# Mutating a nanobody against an LprI domain protein

The target is the lysozyme inhibitor LprI N-terminal domain-containing protein from Legionellaceae.

Target sequence: MLKKLLISVSLLLCSLSAYSMPEEEKAYLANQCHELSQKIDELSTNQTNSCSSLMQESARLVEHGGQFILKEYWFNARTNLHRSYRLLGDANQMNCKTASAILAARKGIDEILEQLYGLE

Starting nanobody, numbered sequentially along the chain: DVQLVESGGGLVQAGGSLRLSCAASGFTVSNSSMYWGRQAPGKGREWVSFILWRNNHTAYASSVKGRFTISRDNAKNTLYLQMNNLKPEDTALYYCAKGELRRGRRVFSWGQGTQVTVSS

The two are predicted to dock like this:
């Protein structure tokens, strides 16, 4: 067994341990996703059919994003959260009710993304 | 370069208190999620506490909740862990950590640690 390989394996094992996210942090972020999903779903109940459909899909996507966070499925979490963010952008462009609530939900999704993946 | 230097560990009797410090350089503590972890003899490393940077949300492992308090001083670029009512089972090497984004994955940078020994 090469000494360089042993050092690399040792560093990899330490890196794997260092990559684990606390269960409490995952639970917190997944709960934030759940609360946003509930807020977006509430917004969807007093809308046109088109606005309601966009918001219901956005709510479903952010909820699924939270479930993927719990499983550490980072690509799927990011994809679902970004899609929810975009759908709320479409809802805002369609003048769905209300602009301030839609923008607040978008900010909430963006904050979760920044917390997980950092700025940029 | 990111550097994290822990201090404030030592020998303390059960029921006592210690405050750990983590002096950070190469980044701004207020713009990062910060973590305390520990490793007891014969055990793996476990998360103790964290503070999230976007909203300053804090959380604690159930074994330390109500006894430990995480905080930071942005002017000193320093993370703290106030440990009260210490127990022998709190004996461990305590590490601070910074979360960061690397190639689309959440990774952690760890300090070297400071030893806490709680005698009965």
């Amino acid at each position: 067994m090469l000494k360089k390989l042993l050092i690399s394996v040792s560093l990899l094992l330490c890196s794997l341990s260092a990559y684990s996210m606390p269960e409490e942090e995952k639970a917190y972020l997944a709960n934030q996703c759940h609360e946003l999903s509930q807020k977006i779903d509430e917004l969807s109940t007093n809308q046109t059919n088109s606005c309601s459909s966009l918001m219901q899909e956005s709510a479903r996507l952010v909820e699924h994003g939270g479930q993927f966070i719990l499983k550490e499925y980072w690509f799927n979490a990011r994809t679902n959260l970004h899609r929810s963010y975009r759908l709320l952008g479409d809802a805002n462009q369609m003048n769905c009710k209300t602009a301030s609530a839609i923008l607040a939900a978008r900010k909430g999704i963006d904050e979760i993304l920044e917390q997980l993946y950092g700025l940029e | 370069d990111v550097q994290l230097v822990e201090s404030g560990g030592g020998l303390v009797q059960a029921g006592g208190s210690l405050r750990l410090s983590c002096a950070a350089s190469g980044f701004t503590v207020s713009n990062s999620s910060m973590y305390w972890g520990r490793q007891a003899p014969g055990k793996g490393r476990e998360w103790v506490s964290f503070i999230l940077w976007r909203n300053n949300h804090t959380a604690y492992a159930s074994s330390v909740k109500g006894r430990f308090t995480i905080s930071r001083d942005n002017a000193k670029n320093t993370l703290y862990l106030q440990m009260n009512n210490l127990k022998p089972e709190d004996t461990a090497l305590y590490y601070c950590a910074k979360g960061e984004l690397r190639r689309g994955r959440r990774v952690f940078s760890w300090g070297q640690g400071t030893q806490v020994t709680v005698s009965s």

All structures and outcomes here come from computational prediction, not from measurement.

## N55G and R106K

Problem: What do N55G in CDR2 and R106K in CDR3 do to the starting design?

Solution: Predicted binding is reduced, so the start remains the running best. Binder Asn55 hydrogen-bonds to target Tyr28, while binder Arg106 touches the target's Met21, pairs with Glu25 and hydrogen-bonds to the backbone of Gln115 and Leu116. Lysine keeps the charge but may not reproduce this network. The candidate cannot be placed reliably, and either mutation could be responsible.

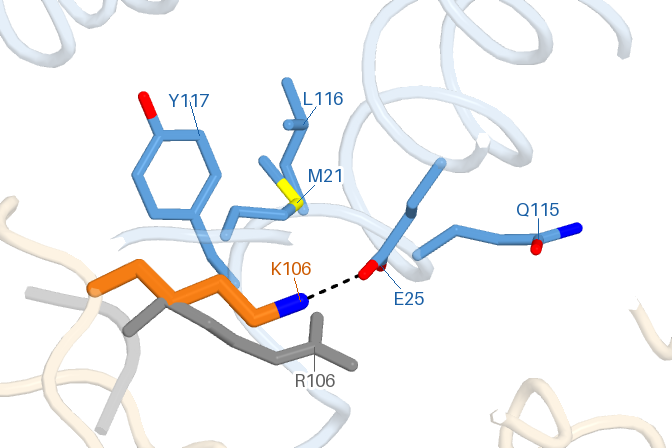
R106K is shown with the old side chain gray, the new one orange, and target Met21, Glu25, Gln115 and Leu116 blue. Here and below, any dashes link polar atoms that lie close in one sampled model; a bond that most other predictions lack is treated as absent in the text.

## L52E

Problem: How does L52E, in CDR2, fare?

Solution: It greatly reduces predicted binding. Binder Leu52 lies against target Glu25, Tyr28 and Gln115. The glutamate's placement is uncertain, but a negative charge beside Glu25 would plausibly be repelled.

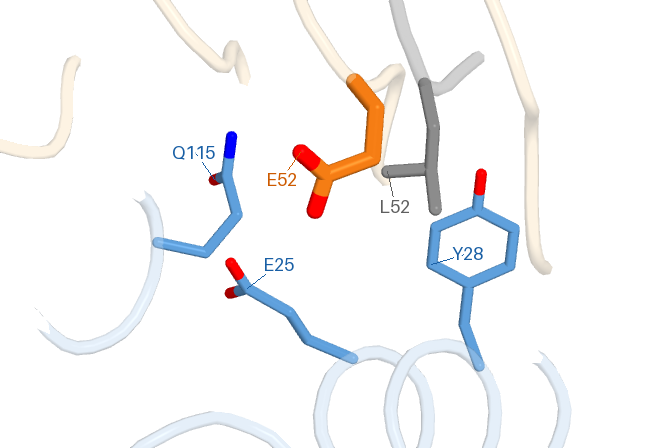
L52E is shown with target Glu25, Tyr28 and Gln115.

## F50P, W53V and V107T

Problem: What follows from F50P and W53V in CDR2, with V107T in CDR3?

Solution: Predicted binding is sharply reduced, and no dependable arrangement emerges. In the running best, Phe50 covers target Pro22, Glu24 and Glu25, and Trp53 meets target Glu114 and Leu119; binder Val107 has no consistent partner. Proline may cost both aromatic packing and strand geometry, though its effect is not isolated.

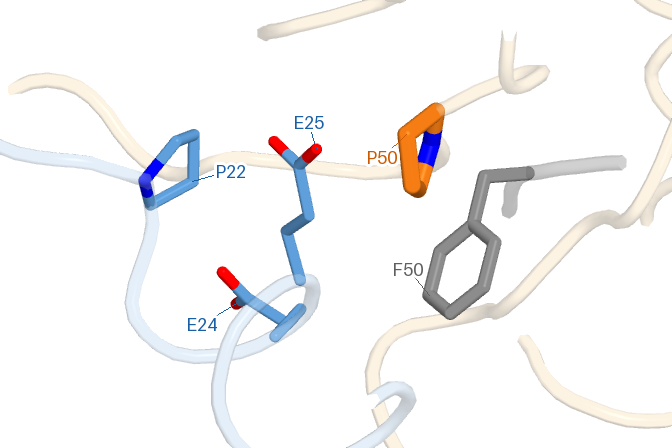
F50P appears beside target Pro22, Glu24 and Glu25.

## H57F

Problem: What is the effect of H57F in CDR2?

Solution: Predicted binding is essentially unchanged, and His57 stays. Both rings rest against target Tyr28, which suggests that this contact needs a flat surface more than histidine's polar nitrogens.

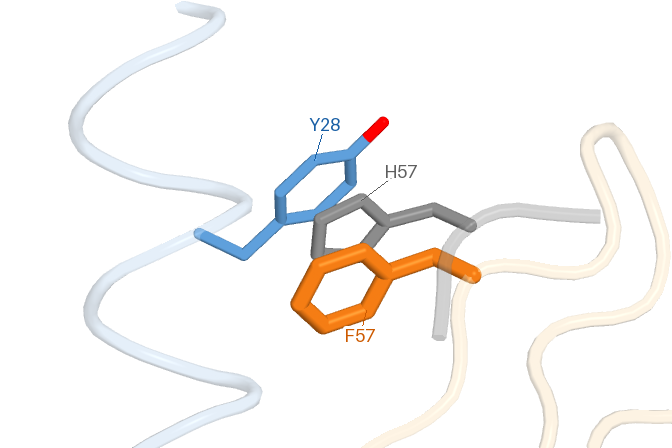
H57F is drawn with target Tyr28.

## L52Y

Problem: How does the nanobody respond to L52Y in CDR2?

Solution: This candidate has reduced predicted binding. Its position on the target is unclear, but tyrosine may be too bulky for leucine's place against target Glu25, Tyr28 and Gln115. The neutral ring costs less than glutamate does.

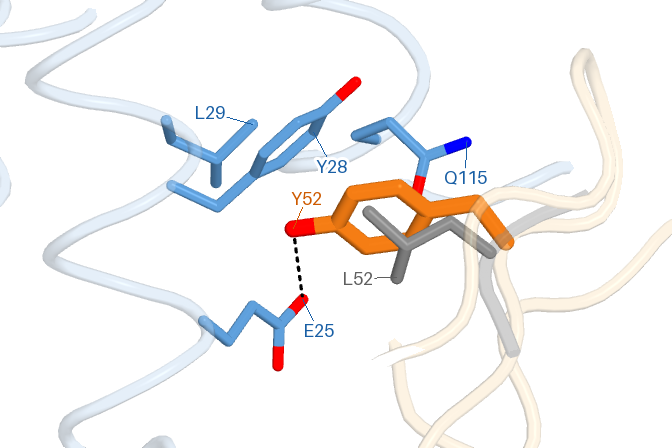
L52Y appears among target Glu25, Tyr28, Leu29 and Gln115.

## Y35I, R54H and L101I

Problem: What happens with Y35I in CDR1, R54H in CDR2 and L101I in CDR3?

Solution: A large reduction in predicted binding follows. Binder Tyr35 touches target Pro22 and hydrogen-bonds to Glu25, binder Arg54 forms a salt bridge with target Glu114, and binder Leu101 meets target Tyr117. Losing the hydroxyl and the dependable positive charge could both matter, but there is no trustworthy model of the new contacts.

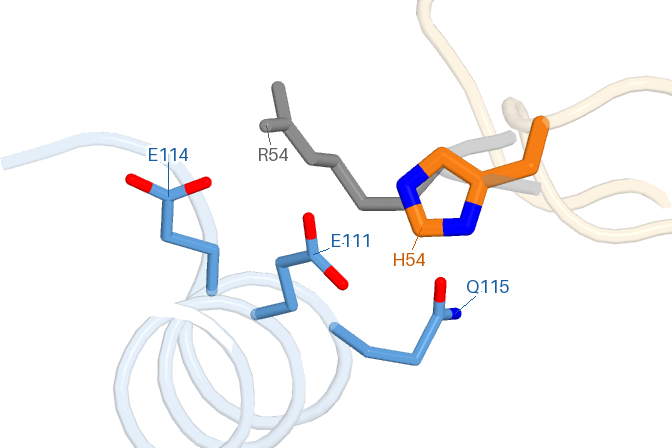
R54H is laid onto the earlier pose, beside target Glu111, Glu114 and Gln115.

## F50S, L101D and F108N

Problem: What does F50S in CDR2 do together with L101D and F108N in CDR3?

Solution: Predicted binding is greatly reduced. Binder Phe108 lies along target Tyr19, Ser20 and Met21 and, like binder Phe50 and Leu101, supplies hydrophobic surface. Small polar replacements probably strip away that packing, although the complex is uncertain and their effects cannot be separated.

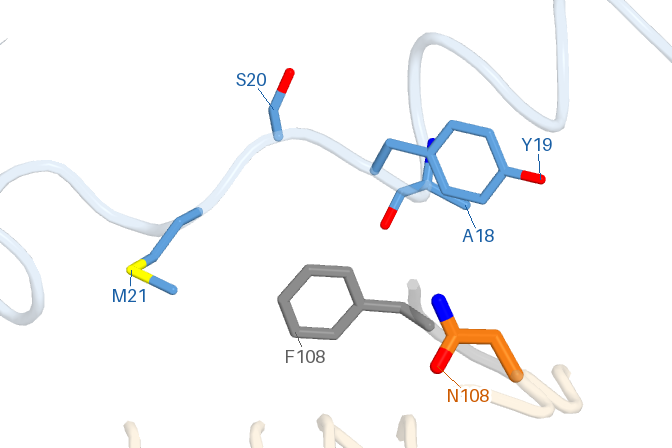
F108N is overlaid on the earlier pose, near target Tyr19, Ser20 and Met21.

## S33R, R54N and R106L

Problem: How do S33R in CDR1, R54N in CDR2 and R106L in CDR3 combine?

Solution: They leave predicted binding about unchanged and are not kept. The nanobody shifts, and its Arg33 trades serine's hydrogen bond to target Gln115 for Arg106's former links to target Glu25 and the Gln115 and Leu116 backbone. Binder Leu106 touches target Ser20 and Met21, while binder Asn54 meets target Gln115 without the Glu114 salt bridge. One arginine appears to stand in for another.

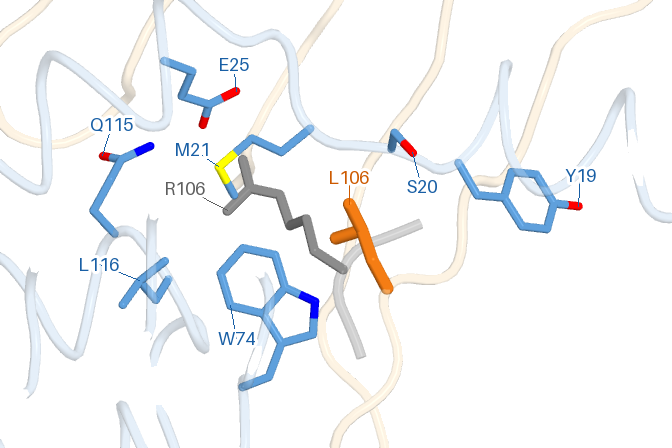
R106L is shown with target Ser20, Met21, Glu25, Gln115 and Leu116.

## S33H

Problem: What comes of S33H in CDR1?

Solution: Predicted binding is much the same, so Ser33 remains. Like serine, histidine hydrogen-bonds to target Gln115, here to its backbone. It also leans on that residue, and binder Asn31 reaches target Leu119, but the added contact brings no evident benefit.

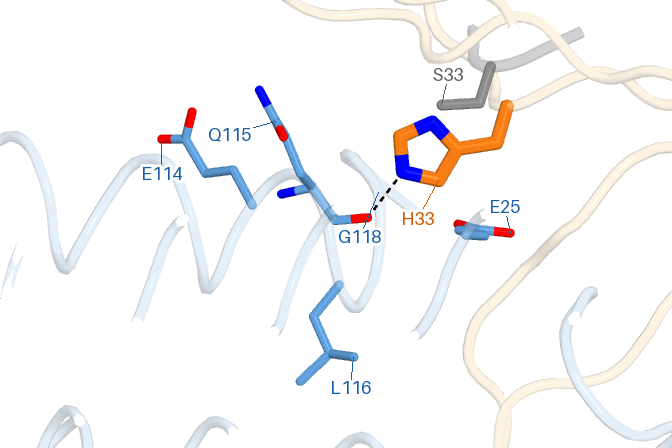
S33H appears with target Glu25, Gln115, Leu116 and Gly118.

## F50R

Problem: How does F50R in CDR2 compare with the running best?

Solution: Predicted binding is strongly reduced, with no reliable bound structure. Arginine might seem suited to target Glu24 and Glu25, but binder Phe50 packs against them and target Pro22. This patch probably prefers a nonpolar ring to an opposite charge.

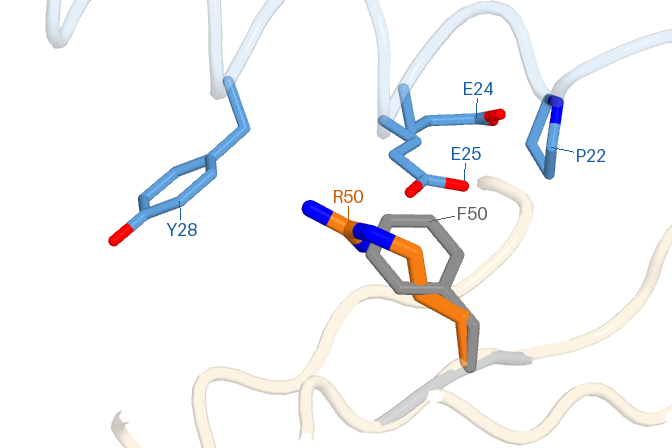
F50R is laid onto the earlier pose, with target Pro22, Glu24, Glu25 and Tyr28.

## Y35N

Problem: What does Y35N in CDR1 do?

Solution: The mutation greatly reduces predicted binding. Binder Tyr35 presses against target Pro22 and Glu25 and hydrogen-bonds to the latter. Asparagine is probably too short to do both jobs, though its contacts cannot be assigned.

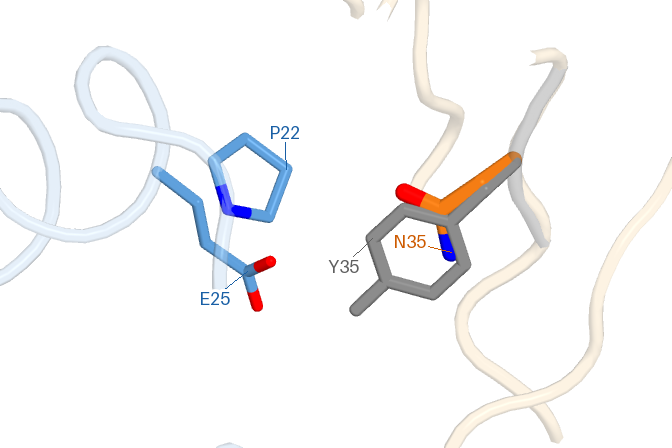
Y35N is overlaid on the earlier pose, beside target Pro22 and Glu25.

## Y35K and L101N

Problem: What results from Y35K in CDR1 with L101N in CDR3?

Solution: Predicted binding is heavily reduced, and the binding geometry is unresolved. Lysine could in principle pair with target Glu25, but offers Pro22 no ring. Asparagine lacks the hydrophobic surface that binder Leu101 presents to target Tyr117. Either loss may contribute.

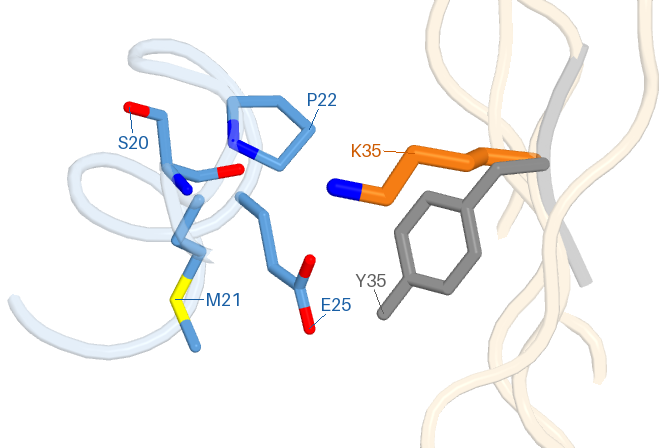
Y35K is placed on the earlier pose, near target Met21, Pro22 and Glu25.

## W53T

Problem: How does W53T in CDR2 fare?

Solution: Predicted binding is improved, and this candidate becomes the running best. Binder Trp53 lies against target Glu114 and Leu119, whereas Thr53 meets Glu114 and Gln115 and bonds to Gln115 through its own backbone.

Binder Arg54 gains a salt bridge to target Asp110, Asn55 a hydrogen bond to target Gln115, and Asn31 contact with target Leu119. Binder Ser33 loses its bond to target Gln115, and Arg106 its bridge to target Glu25. The smaller residue may let CDR2 settle against the acidic helix.

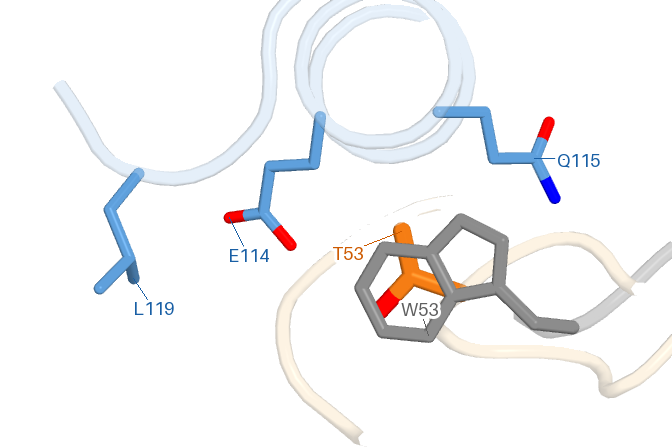
W53T is shown with target Glu114, Gln115 and Leu119.

## L52N

Problem: With Thr53 in place, what does the neighbouring mutation L52N do?

Solution: It reduces predicted binding, so Leu52 stays. Asparagine exchanges packing against target Glu25, Tyr28 and Gln115 for a hydrogen bond to Gln115. Binder Arg54 and Asn55 also lose their respective links to target Asp110 and Gln115. Together with the glutamate and tyrosine results, this suggests a site for a medium-sized hydrophobic residue.

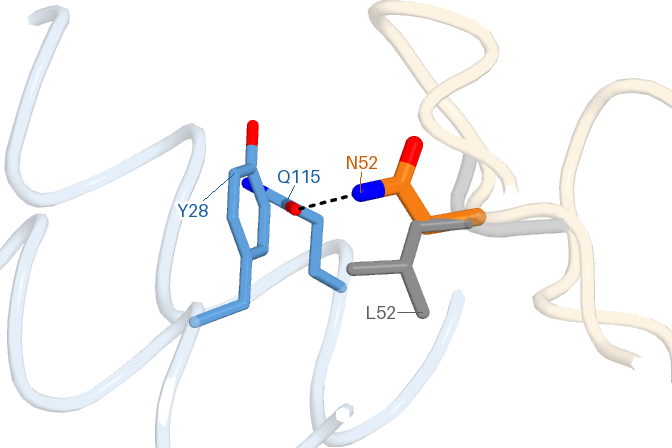
L52N appears with target Tyr28 and Gln115, with the old binder laid onto the new pose.

## F108Y

Problem: What is the effect of F108Y in CDR3?

Solution: Improved predicted binding brings Tyr108 into the running best. Phenylalanine touches target Tyr19 and Met21, while tyrosine keeps only Tyr19. The added hydroxyl shows no new bond, so the contacts do not explain the gain.

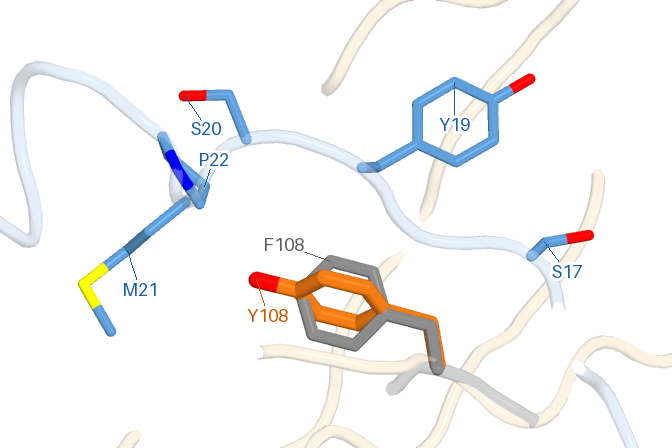
F108Y appears with target Tyr19, Ser20 and Met21, with the old binder laid onto the new pose.

## N31S and R105K

Problem: What happens with N31S in CDR1 and R105K in CDR3?

Solution: The pair improves predicted binding and is carried forward. At binder position 31, packing and a backbone-to-backbone hydrogen bond move from target Leu119 to Glu120. Binder Ser33 switches from the target's Gln115 backbone to that of Gly118, and binder Thr53 gains a hydrogen bond to target Glu120.

Either residue at binder position 105 only grazes target Trp74. A better fit to the target's C-terminal tail is therefore plausible, although neither mutation is tested alone.

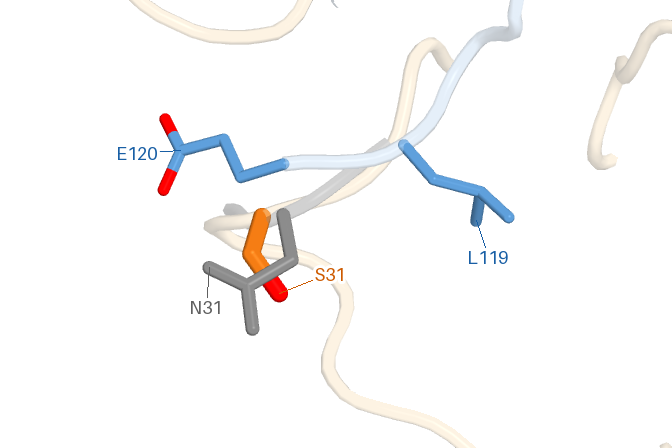
N31S is drawn beside target Leu119 and Glu120.

## S33N, R103G and G104D

Problem: How does S33N in CDR1 combine with R103G and G104D in CDR3?

Solution: Predicted binding is improved, and all three join the running best. Binder Asn33 still touches target Gly118 but bonds to the Gln115 backbone instead. Where binder Arg103 has no stable partner, the Gly103 backbone hydrogen-bonds to target Arg78. Binder Gly104 merely brushes target Trp74, whereas Asp104 meets target Phe75 and forms a salt bridge with Arg78.

Binder Tyr108 gains a bond to the target's Ser20 backbone, while hydrogen bonds disappear from binder Arg106 to target Tyr19 and from binder Trp110 to target Ser15 and Ser17. A less positive loop plausibly suits Arg78, but the credit belongs to the group.

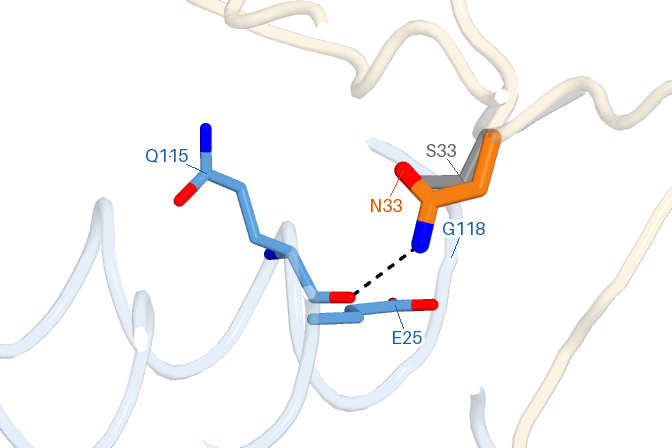
S33N is shown with target Glu25, Gln115 and Gly118.

## T53S, H57Y and L101I

Problem: What do T53S and H57Y in CDR2 do alongside L101I in CDR3?

Solution: Predicted binding is reduced, and the running best stands. Binder Ser53 keeps its backbone bond to target Gln115 but loses threonine's packing there and its bond to Glu120. Binder Tyr57 still meets target Tyr28. Binder Ile101 retains packing against target Trp74, Leu116 and Tyr117 but loses the backbone bond to Tyr117.

Among other shifts, binder Arg54 loses its bridge to target Asp110, while Arg106 regains links to target Tyr19 and Glu25. Small changes in shape may unsettle the loops, though no single mutation can be blamed.

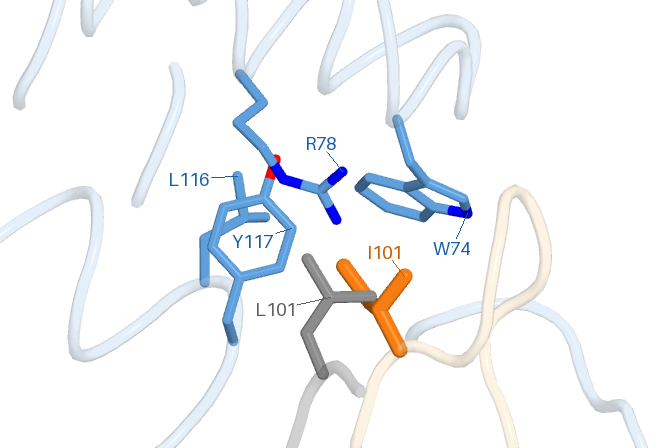
L101I appears among target Trp74, Arg78, Leu116 and Tyr117.

## The resulting design

The overall best carries N31S, S33N, W53T, R103G, G104D, R105K and F108Y. Its interface is modelled with confidence, and predicted binding is greatly improved over the start.

Final sequence: DVQLVESGGGLVQAGGSLRLSCAASGFTVSSSNMYWGRQAPGKGREWVSFILTRNNHTAYASSVKGRFTISRDNAKNTLYLQMNNLKPEDTALYYCAKGELRGDKRVYSWGQGTQVTVSS

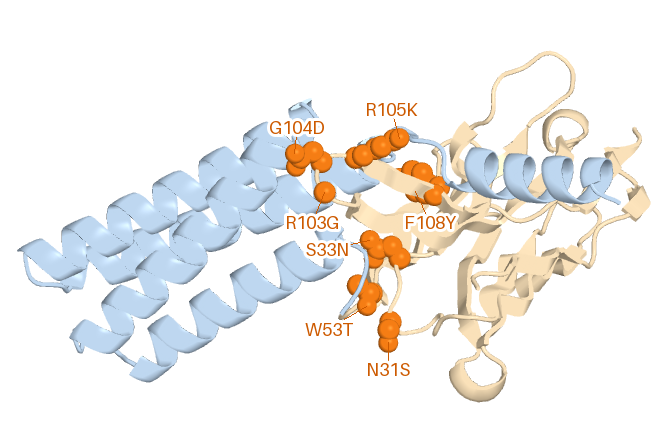
The whole complex shows the target in pale blue, the binder in pale orange, and side chains that differ from the start as orange spheres.

## What this target wants

The predictions favor a core of aromatic Tyr35 and Phe50 and aliphatic Leu52 against the target's Pro22 to Tyr28 stretch. Beside it, they favor compact Thr53 over tryptophan, and Arg54 faces target Asp110, Glu111 and Glu114. Histidine and phenylalanine serve about equally at binder position 57.

In CDR3, they favor Tyr108 beside target Tyr19. With support only from combined mutations, they also favor Leu101 against target Tyr117, Arg106 reaching the target's Leu116 backbone, Gly103 and acidic Asp104 near target Arg78, and small polar CDR1 residues at 31 and 33 along the target's tail.

They argue against shortening Tyr35, replacing Leu52 with a polar or bulkier residue, and putting charges into the core, even where a nearby glutamate seems to invite one.